Engineer: How does a nanobody cover a surface rich in aromatic and aliphatic side chains while accommodating the charges among them? The target is a type I restriction modification DNA specificity domain-containing protein from Bacteroidales.

Target sequence: MSEIELPFEIPSSWSLARLNAVCQLTDGLKATGKQCLLDAKYLRGKSSGTIVEQGKLVYKGDNIVLVDGENSGEVFIVPQDGYMGSTFKQLWISSSMYEPYILAFIQFYKETLRNSKKGAAIPHLNKELFYGLIIGIPPFQEQKRIVQKIELSAQLLK

Starting nanobody: QVQLQESGGGLVQAGGSLRLSCAASGRNPFFLFMGWYRQAPGKERELVATITILDDTKYADSVRGRFTIARDNAKNTVYLQMNSLNPEDTAVYYCNALLGFAASPDGLDYWGQGTQVTVSS

Backbone model:
Amino acid sequence: MSEIELPFEIPSSWSLARLNAVCQLTDGLKATGKQCLLDAKYLRGKSSGTIVEQGKLVYKGDNIVLVDGENSGEVFIVPQDGYMGSTFKQLWISSSMYEPYILAFIQFYKETLRNSKKGAAIPHLNKELFYGLIIGIPPFQEQKRIVQKIELSAQLLK
Amino acid sequence: QVQLQESGGGLVQAGGSLRLSCAASGRNPFFLFMGWYRQAPGKERELVATITILDDTKYADSVRGRFTIARDNAKNTVYLQMNSLNPEDTAVYYCNALLGFAASPDGLDYWGQGTQVTVSS
Repeated sequence: MSEIELPFEIPSSWSLARLNAVCQLTDGLKATGKQCLLDAKYLRGKSSGTIVEQGKLVYKGDNIVLVDGENSGEVFIVPQDGYMGSTFKQLWISSSMYEPYILAFIQFYKETLRNSKKGAAIPHLNKELFYGLIIGIPPFQEQKRIVQKIELSAQLLK
Repeated sequence: QVQLQESGGGLVQAGGSLRLSCAASGRNPFFLFMGWYRQAPGKERELVATITILDDTKYADSVRGRFTIARDNAKNTVYLQMNSLNPEDTAVYYCNALLGFAASPDGLDYWGQGTQVTVSS
């Protein structure tokens, strides 16, 4: 029995997968020692930062996703080693994927993924939806071209 | 929520031509994959043509060489140019889209309401 059945055909060079096959939301590794706290205010340039003595360590270049608050679903590229804030999860992306393709996917679905249930006061990232979304996986070079086309189309949209 | 609206159907004599349109509306109506399907009375819905965001196309054997699918990203519209029509092409034509990067959170695909094409002999 197929896990994913479609009422239409997709290109033979494409595959379909649940998002959890190609990326994961993880907790960073707990560590001790002085590091800058990389919370949302700091990462947006709205605070000078705070040194704390322990936390979940992330490294320059890592991807982190805001999972709580008004801007849930926003992805940051870590600018320096430090402890990620409590409102983040680390985003692991399979090396088989073109990272900007996954980031564009998340950005495109950001509003849908940031879903406060009716009556909830604070938005949060819907992790069940995140892992369950079906993503089309073209060959790596097509992923690059798709990202380029999306960027060009965004310039044409007003 | 994305909506798809077909237009351009109608009555045409055998050998004639029609051009169907499917306009996508809504927030950020990017579609990676769109297709045209048709359903004649008493038959199952069948694929006619598909196009990807990279303009790769595929056609059912019954329409290859007669139909052309194309897209206009500036208008968020996909077209089906149908030439050399015959009575066997009579059906309700539906457009279908896989919006964004794959299936939407509300389902695997979006469908329009359909537009009737009738080819008289």

Analyst: It must match both shape and polarity. Every structure and outcome here is computed, with nothing measured in an assay. Numbering runs sequentially along each chain, without an antibody scheme. Substitutions are always in the binder, and each trial is compared with the reference, the best design so far.

Engineer: The first trial combines F30V, K58R and L98G. Binder F30 rests on target F108, K58 pairs with target E9, and L98 lies against target F8.

Analyst: Predicted binding is improved, and this becomes the reference. In a shifted pose, V30 meets target I150 and S153, R58 keeps the salt bridge, and G98 only grazes F8. Smaller side chains may let the loops resettle, but no substitution can be credited alone.

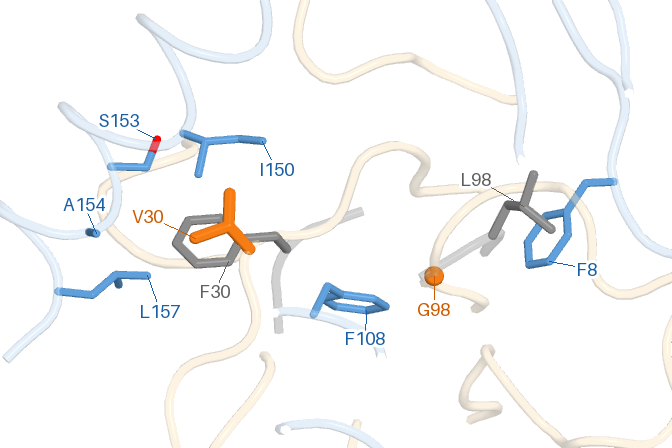
F30V and L98G near target F8, F108, I150 and S153, with old side chains gray, new ones orange and target residues blue. These views use one predicted model apiece and draw its polar contacts as dashes; the description keeps to bonds found in a majority of the models.

Engineer: What about N28H with L32K? In CDR1, N28 touches target L157 and L32 touches target W14.

Analyst: The pair is predicted to be severely damaging, and no reliable pose emerges. Burying lysine's charge beside tryptophan is a plausible cost, though histidine may contribute.

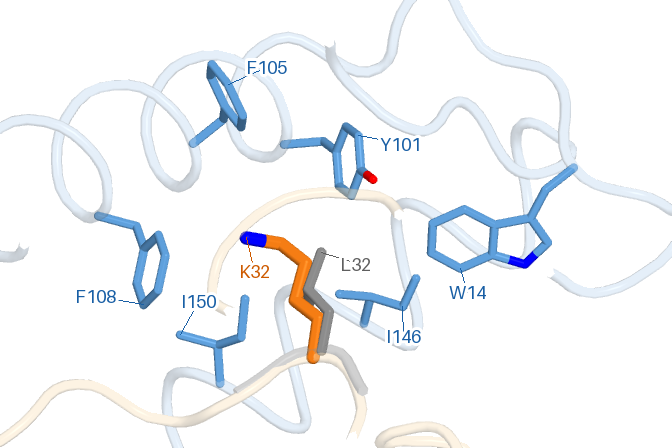
L32K overlaid on the earlier pose, near target W14, F105 and I146.

Engineer: And I53Q? This CDR2 isoleucine sits against target I146 and K149.

Analyst: It ranks worse, with no dependable pose. A polar amide probably suits that nonpolar contact poorly.

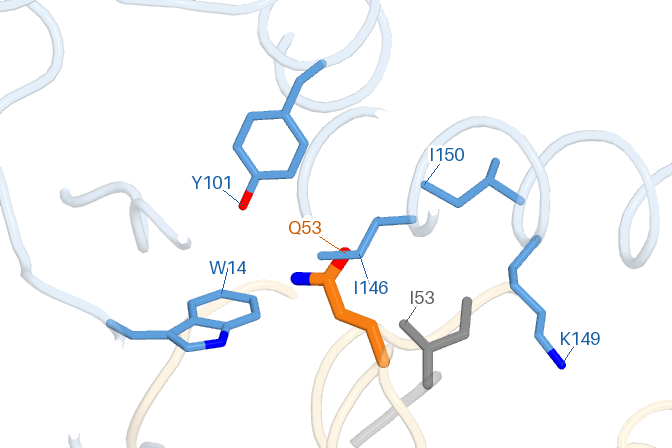
I53Q overlaid on the earlier pose, near target I146, K149 and I150.

Engineer: Suppose I53E replaces that same contact, while P29R changes a CDR1 proline touching target F108.

Analyst: Together they are predicted to diminish binding sharply, leaving the pose uncertain. Glutamate could in principle pair with K149, but both substitutions put charge against hydrophobic surface, and either could be responsible.

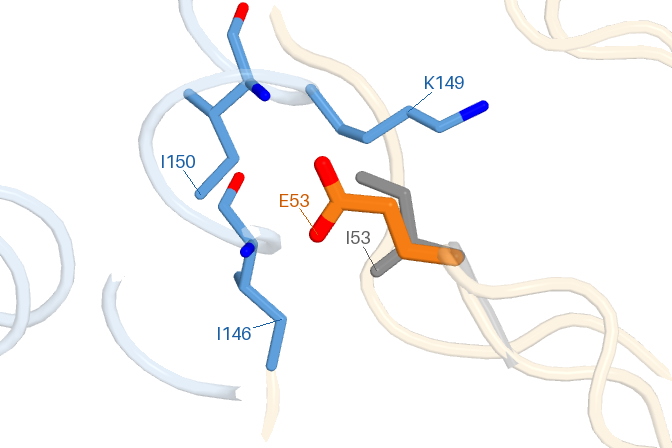
I53E overlaid on the earlier pose, beside target I146, K149 and I150.

Engineer: How does F33I fare? The CDR1 phenylalanine contacts target I10, P11 and W14.

Analyst: It is predicted to boost binding greatly and is carried forward. I33 nestles against target F8 and I10. The pose shifts, so framework Y37 meets F8 and hydrogen bonds to the target's E9 backbone, and binder V30 reaches target F108, although some contacts elsewhere disappear. The smaller side chain likely lets the binder seat better against this loop.

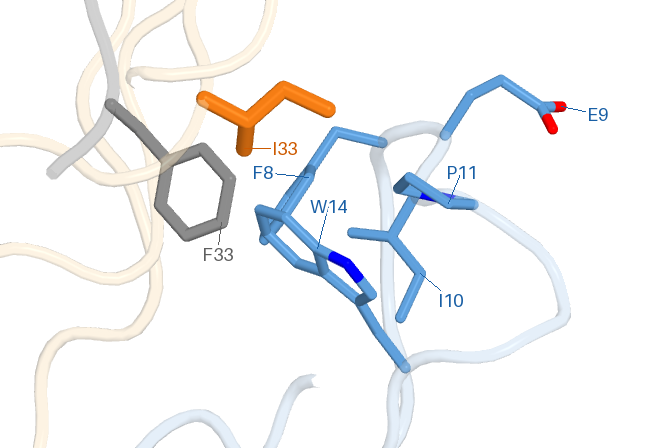
F33I beside target F8, E9, I10, P11 and W14.

Engineer: Next comes N28F, where the asparagine now just brushes target F108.

Analyst: That is predicted to be neutral, so the reference stays. F28 does lie against F108, but the added contact apparently offers little.

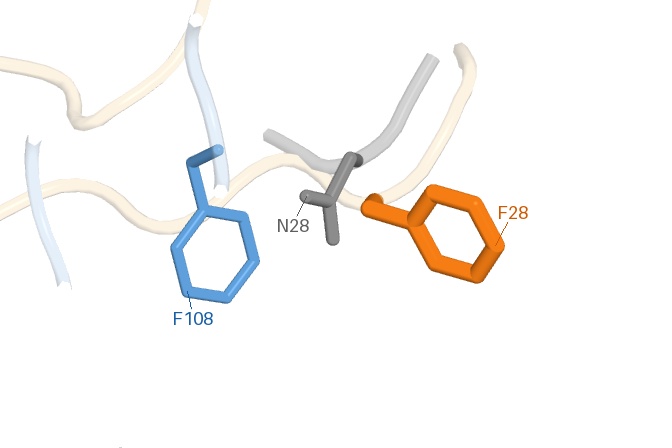
N28F beside target F108.

Engineer: Take L32F, G100Q and F101L. Binder L32 touches target W14 and I146. In CDR3, G100 has no consistent partner, while F101 sits among target Y101, A104, F105, F108 and I150.

Analyst: This ranks far worse. The pose is different: F32 keeps its partners, Q100 skims target L133 and I134, and L101 moves to target L6 and F8. Losing the ring from that aromatic cluster may be the cost, though this trial cannot isolate it.

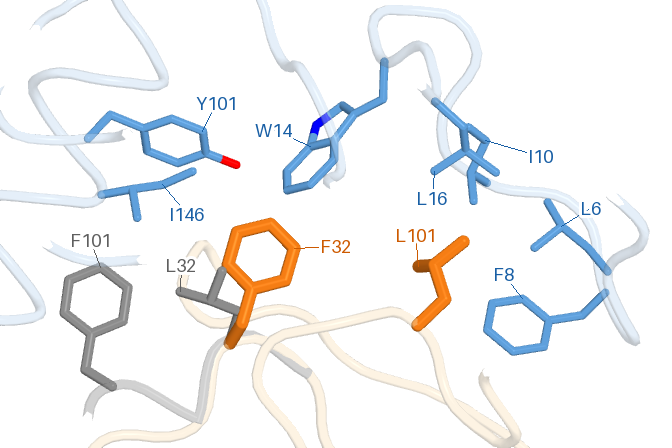
F101L and L32F near target L6, F8, W14 and Y101, with the old binder overlaid on the new pose.

Engineer: What of L32Y with N96Q? L32 still lies against target W14 and I146, and N96 in CDR3 meets target F8.

Analyst: Predicted binding is greatly reduced, and no pose can be trusted. Tyrosine may crowd a space suited to leucine, but the longer amide at 96 could also interfere.

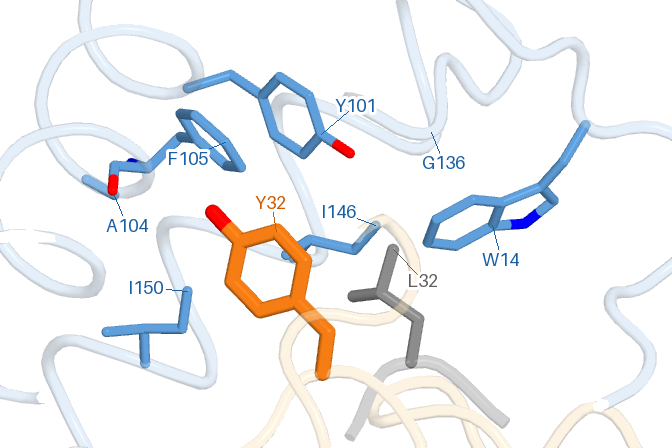
L32Y near target W14, Y101, F105 and I146.

Engineer: Now L99F and F101K. Binder L99 contacts target F8, W14 and L16, and F101 occupies the cluster around target F105.

Analyst: The combination is predicted to be tolerated, with no gain, and the reference stands. As the pose shifts, F99 takes over F101's partners, while K101 only grazes target E9, L16 and I134. This suggests that the cluster favors an aromatic ring, which either loop position can supply.

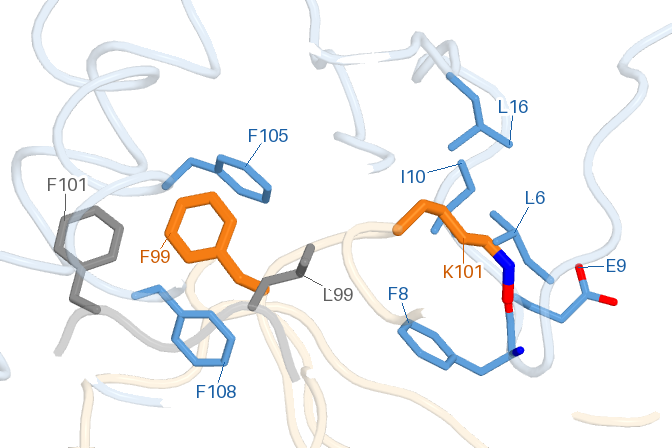
F101K and L99F near target F8, L16, F105 and F108, with the old binder overlaid on the new pose.

Engineer: Consider I53Y, R58H and G98F. I53 touches target I146, R58 pairs with target E9, and G98 hardly reaches target F8.

Analyst: They are predicted to be strongly deleterious, with no credible pose. The larger rings at 53 and 98 may cause crowding, and mostly uncharged histidine would probably forfeit the salt bridge. These effects cannot be separated.

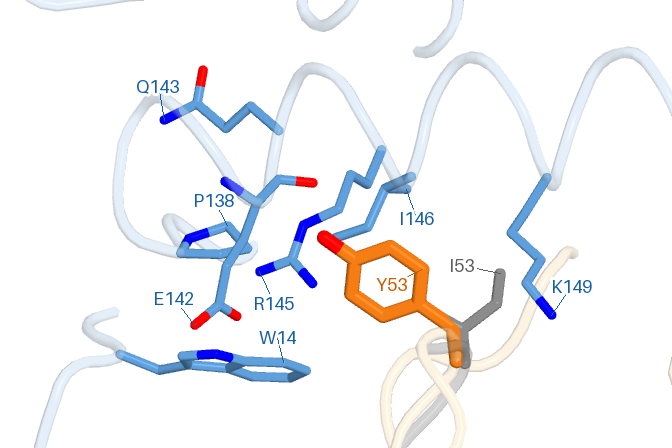
I53Y overlaid on the earlier pose, near target E142, I146 and K149.

Engineer: What happens with R27H, T52Y and A103P? Binder R27 touches target N115, T52 lies on target P11 and W14, and A103 lacks a steady contact.

Analyst: This variant ranks worse. H27 has no lasting partner, Y52 keeps only P11, and P103 brushes target F108, Y109 and T112. Binder A102 and P105 also lose contact with target F108 and L133, respectively. Tyrosine may be too bulky, or proline may distort CDR3.

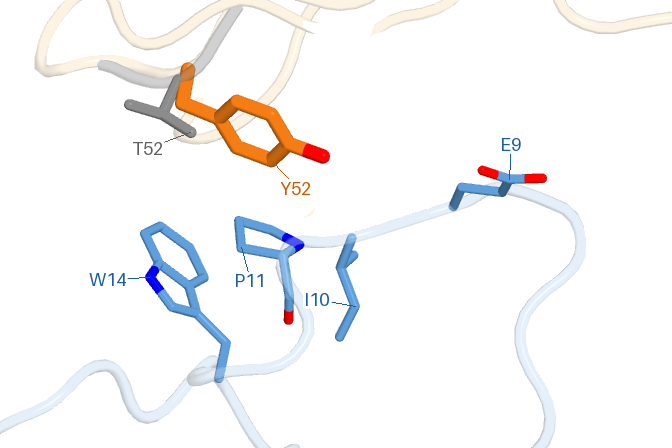
T52Y beside target E9, I10, P11 and W14.

Engineer: And D109H, at a CDR3 aspartate resting against target F8?

Analyst: Predicted binding is essentially unchanged, so it is not kept. H109 touches target P7 as well as F8, and the negative charge seems dispensable.

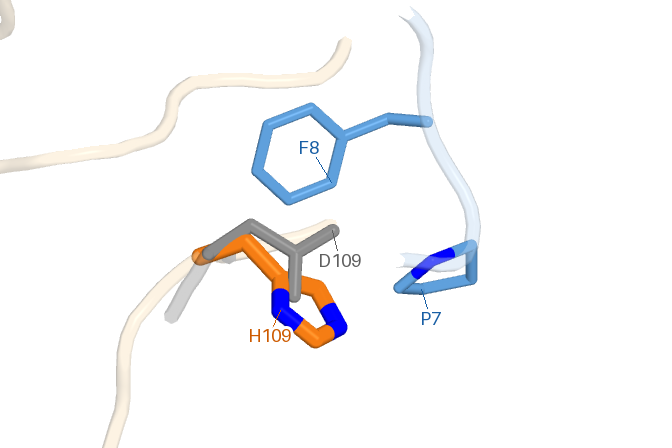
D109H beside target P7 and F8.

Engineer: Then P29V with G107Q, in CDR1 and CDR3. Neither original residue steadily touches the target in the reference.

Analyst: The pair is predicted to be advantageous and becomes the reference. Neither new residue makes steady contact, but binder G100 gains a backbone hydrogen bond to target Y109, and binder P105 meets target T112. Altered loop conformation is a possible cause, which direct contacts cannot establish.

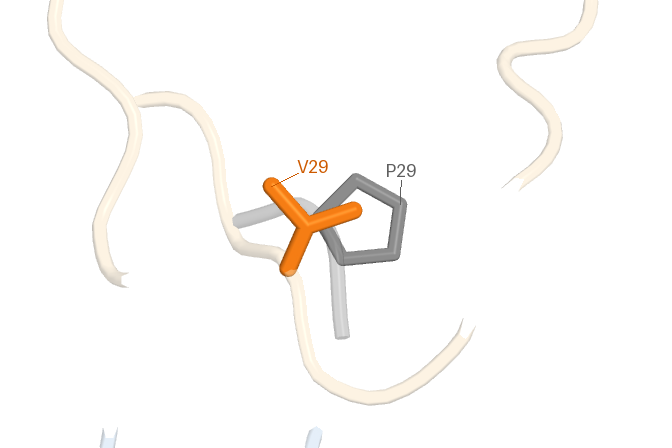
P29V, with no target residue near enough to be drawn.

Engineer: What does N28F do on this background, where N28 still grazes target F108?

Analyst: Again it is predicted to be neutral and is left out. F28 now lies on target L157, and binder I53 regains target K149. The ring's change of partner suggests it has no strongly preferred site.

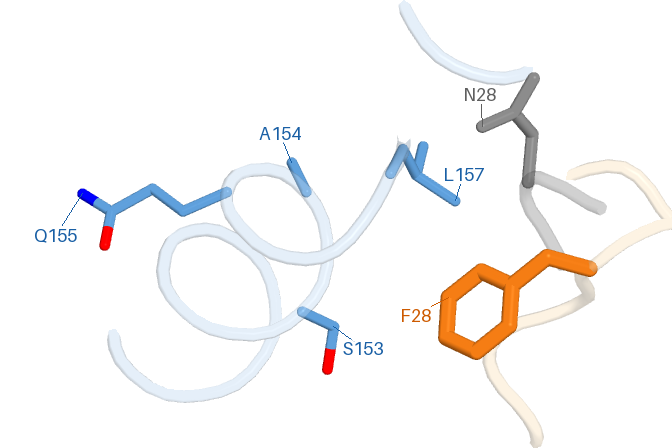
N28F near target S153, A154, Q155 and L157.

Engineer: How about D109W, again replacing the aspartate against target F8?

Analyst: It is predicted to be highly damaging. W109 still touches F8, but the pose shifts, separating binder L32 from target I146 and L99 from F8, and breaking the G100 hydrogen bond. Since histidine is tolerated, bulk is a likelier cause than lost charge.

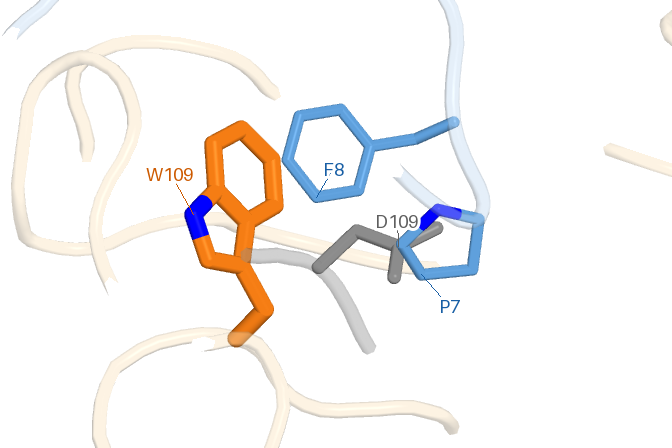
D109W beside target P7 and F8.

Engineer: Which design is best overall?

Analyst: The one carrying P29V, F30V, F33I, K58R, L98G and G107Q. It ranks far better than the start, with a confidently predicted interface.

Final nanobody: QVQLQESGGGLVQAGGSLRLSCAASGRNVVFLIMGWYRQAPGKERELVATITILDDTRYADSVRGRFTIARDNAKNTVYLQMNSLNPEDTAVYYCNAGLGFAASPDQLDYWGQGTQVTVSS

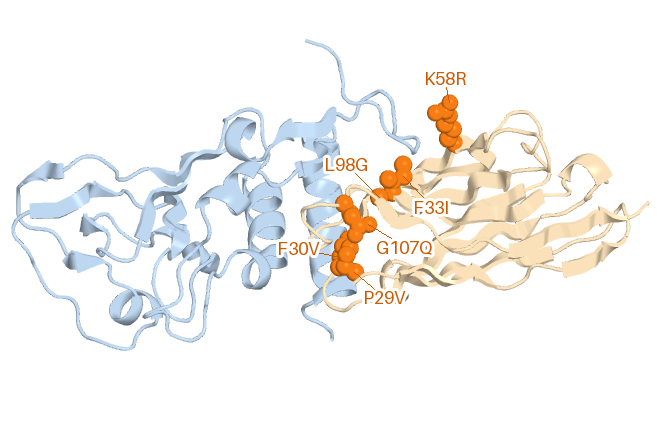
The final complex, with the target pale blue, the binder pale orange and side chains differing from the start as orange spheres.

Engineer: So what does this target want from a binder?

Analyst: The predictions favor closely fitted hydrophobic side chains. Binder F101 supplies an aromatic ring to the cluster around target F105 and F108, with V30 alongside. Aliphatic I33, L99 and L108 join Y37 around target F8, while L32, I53 and L54 cover target I146. Isoleucine over phenylalanine at 33 is the clearest single gain.

Polar contacts complete the modelled interface: binder R58 pairs with target E9 and D55 with target K149, Y37 bonds to the E9 backbone, and the backbones of G100 and A103 bond to target Y109.

The predictions argue against glutamine at binder position 53, tryptophan at 109 and, less certainly because those trials combine substitutions, charge or aromatic bulk at 32 and 53. An added ring at 28 brings no predicted benefit.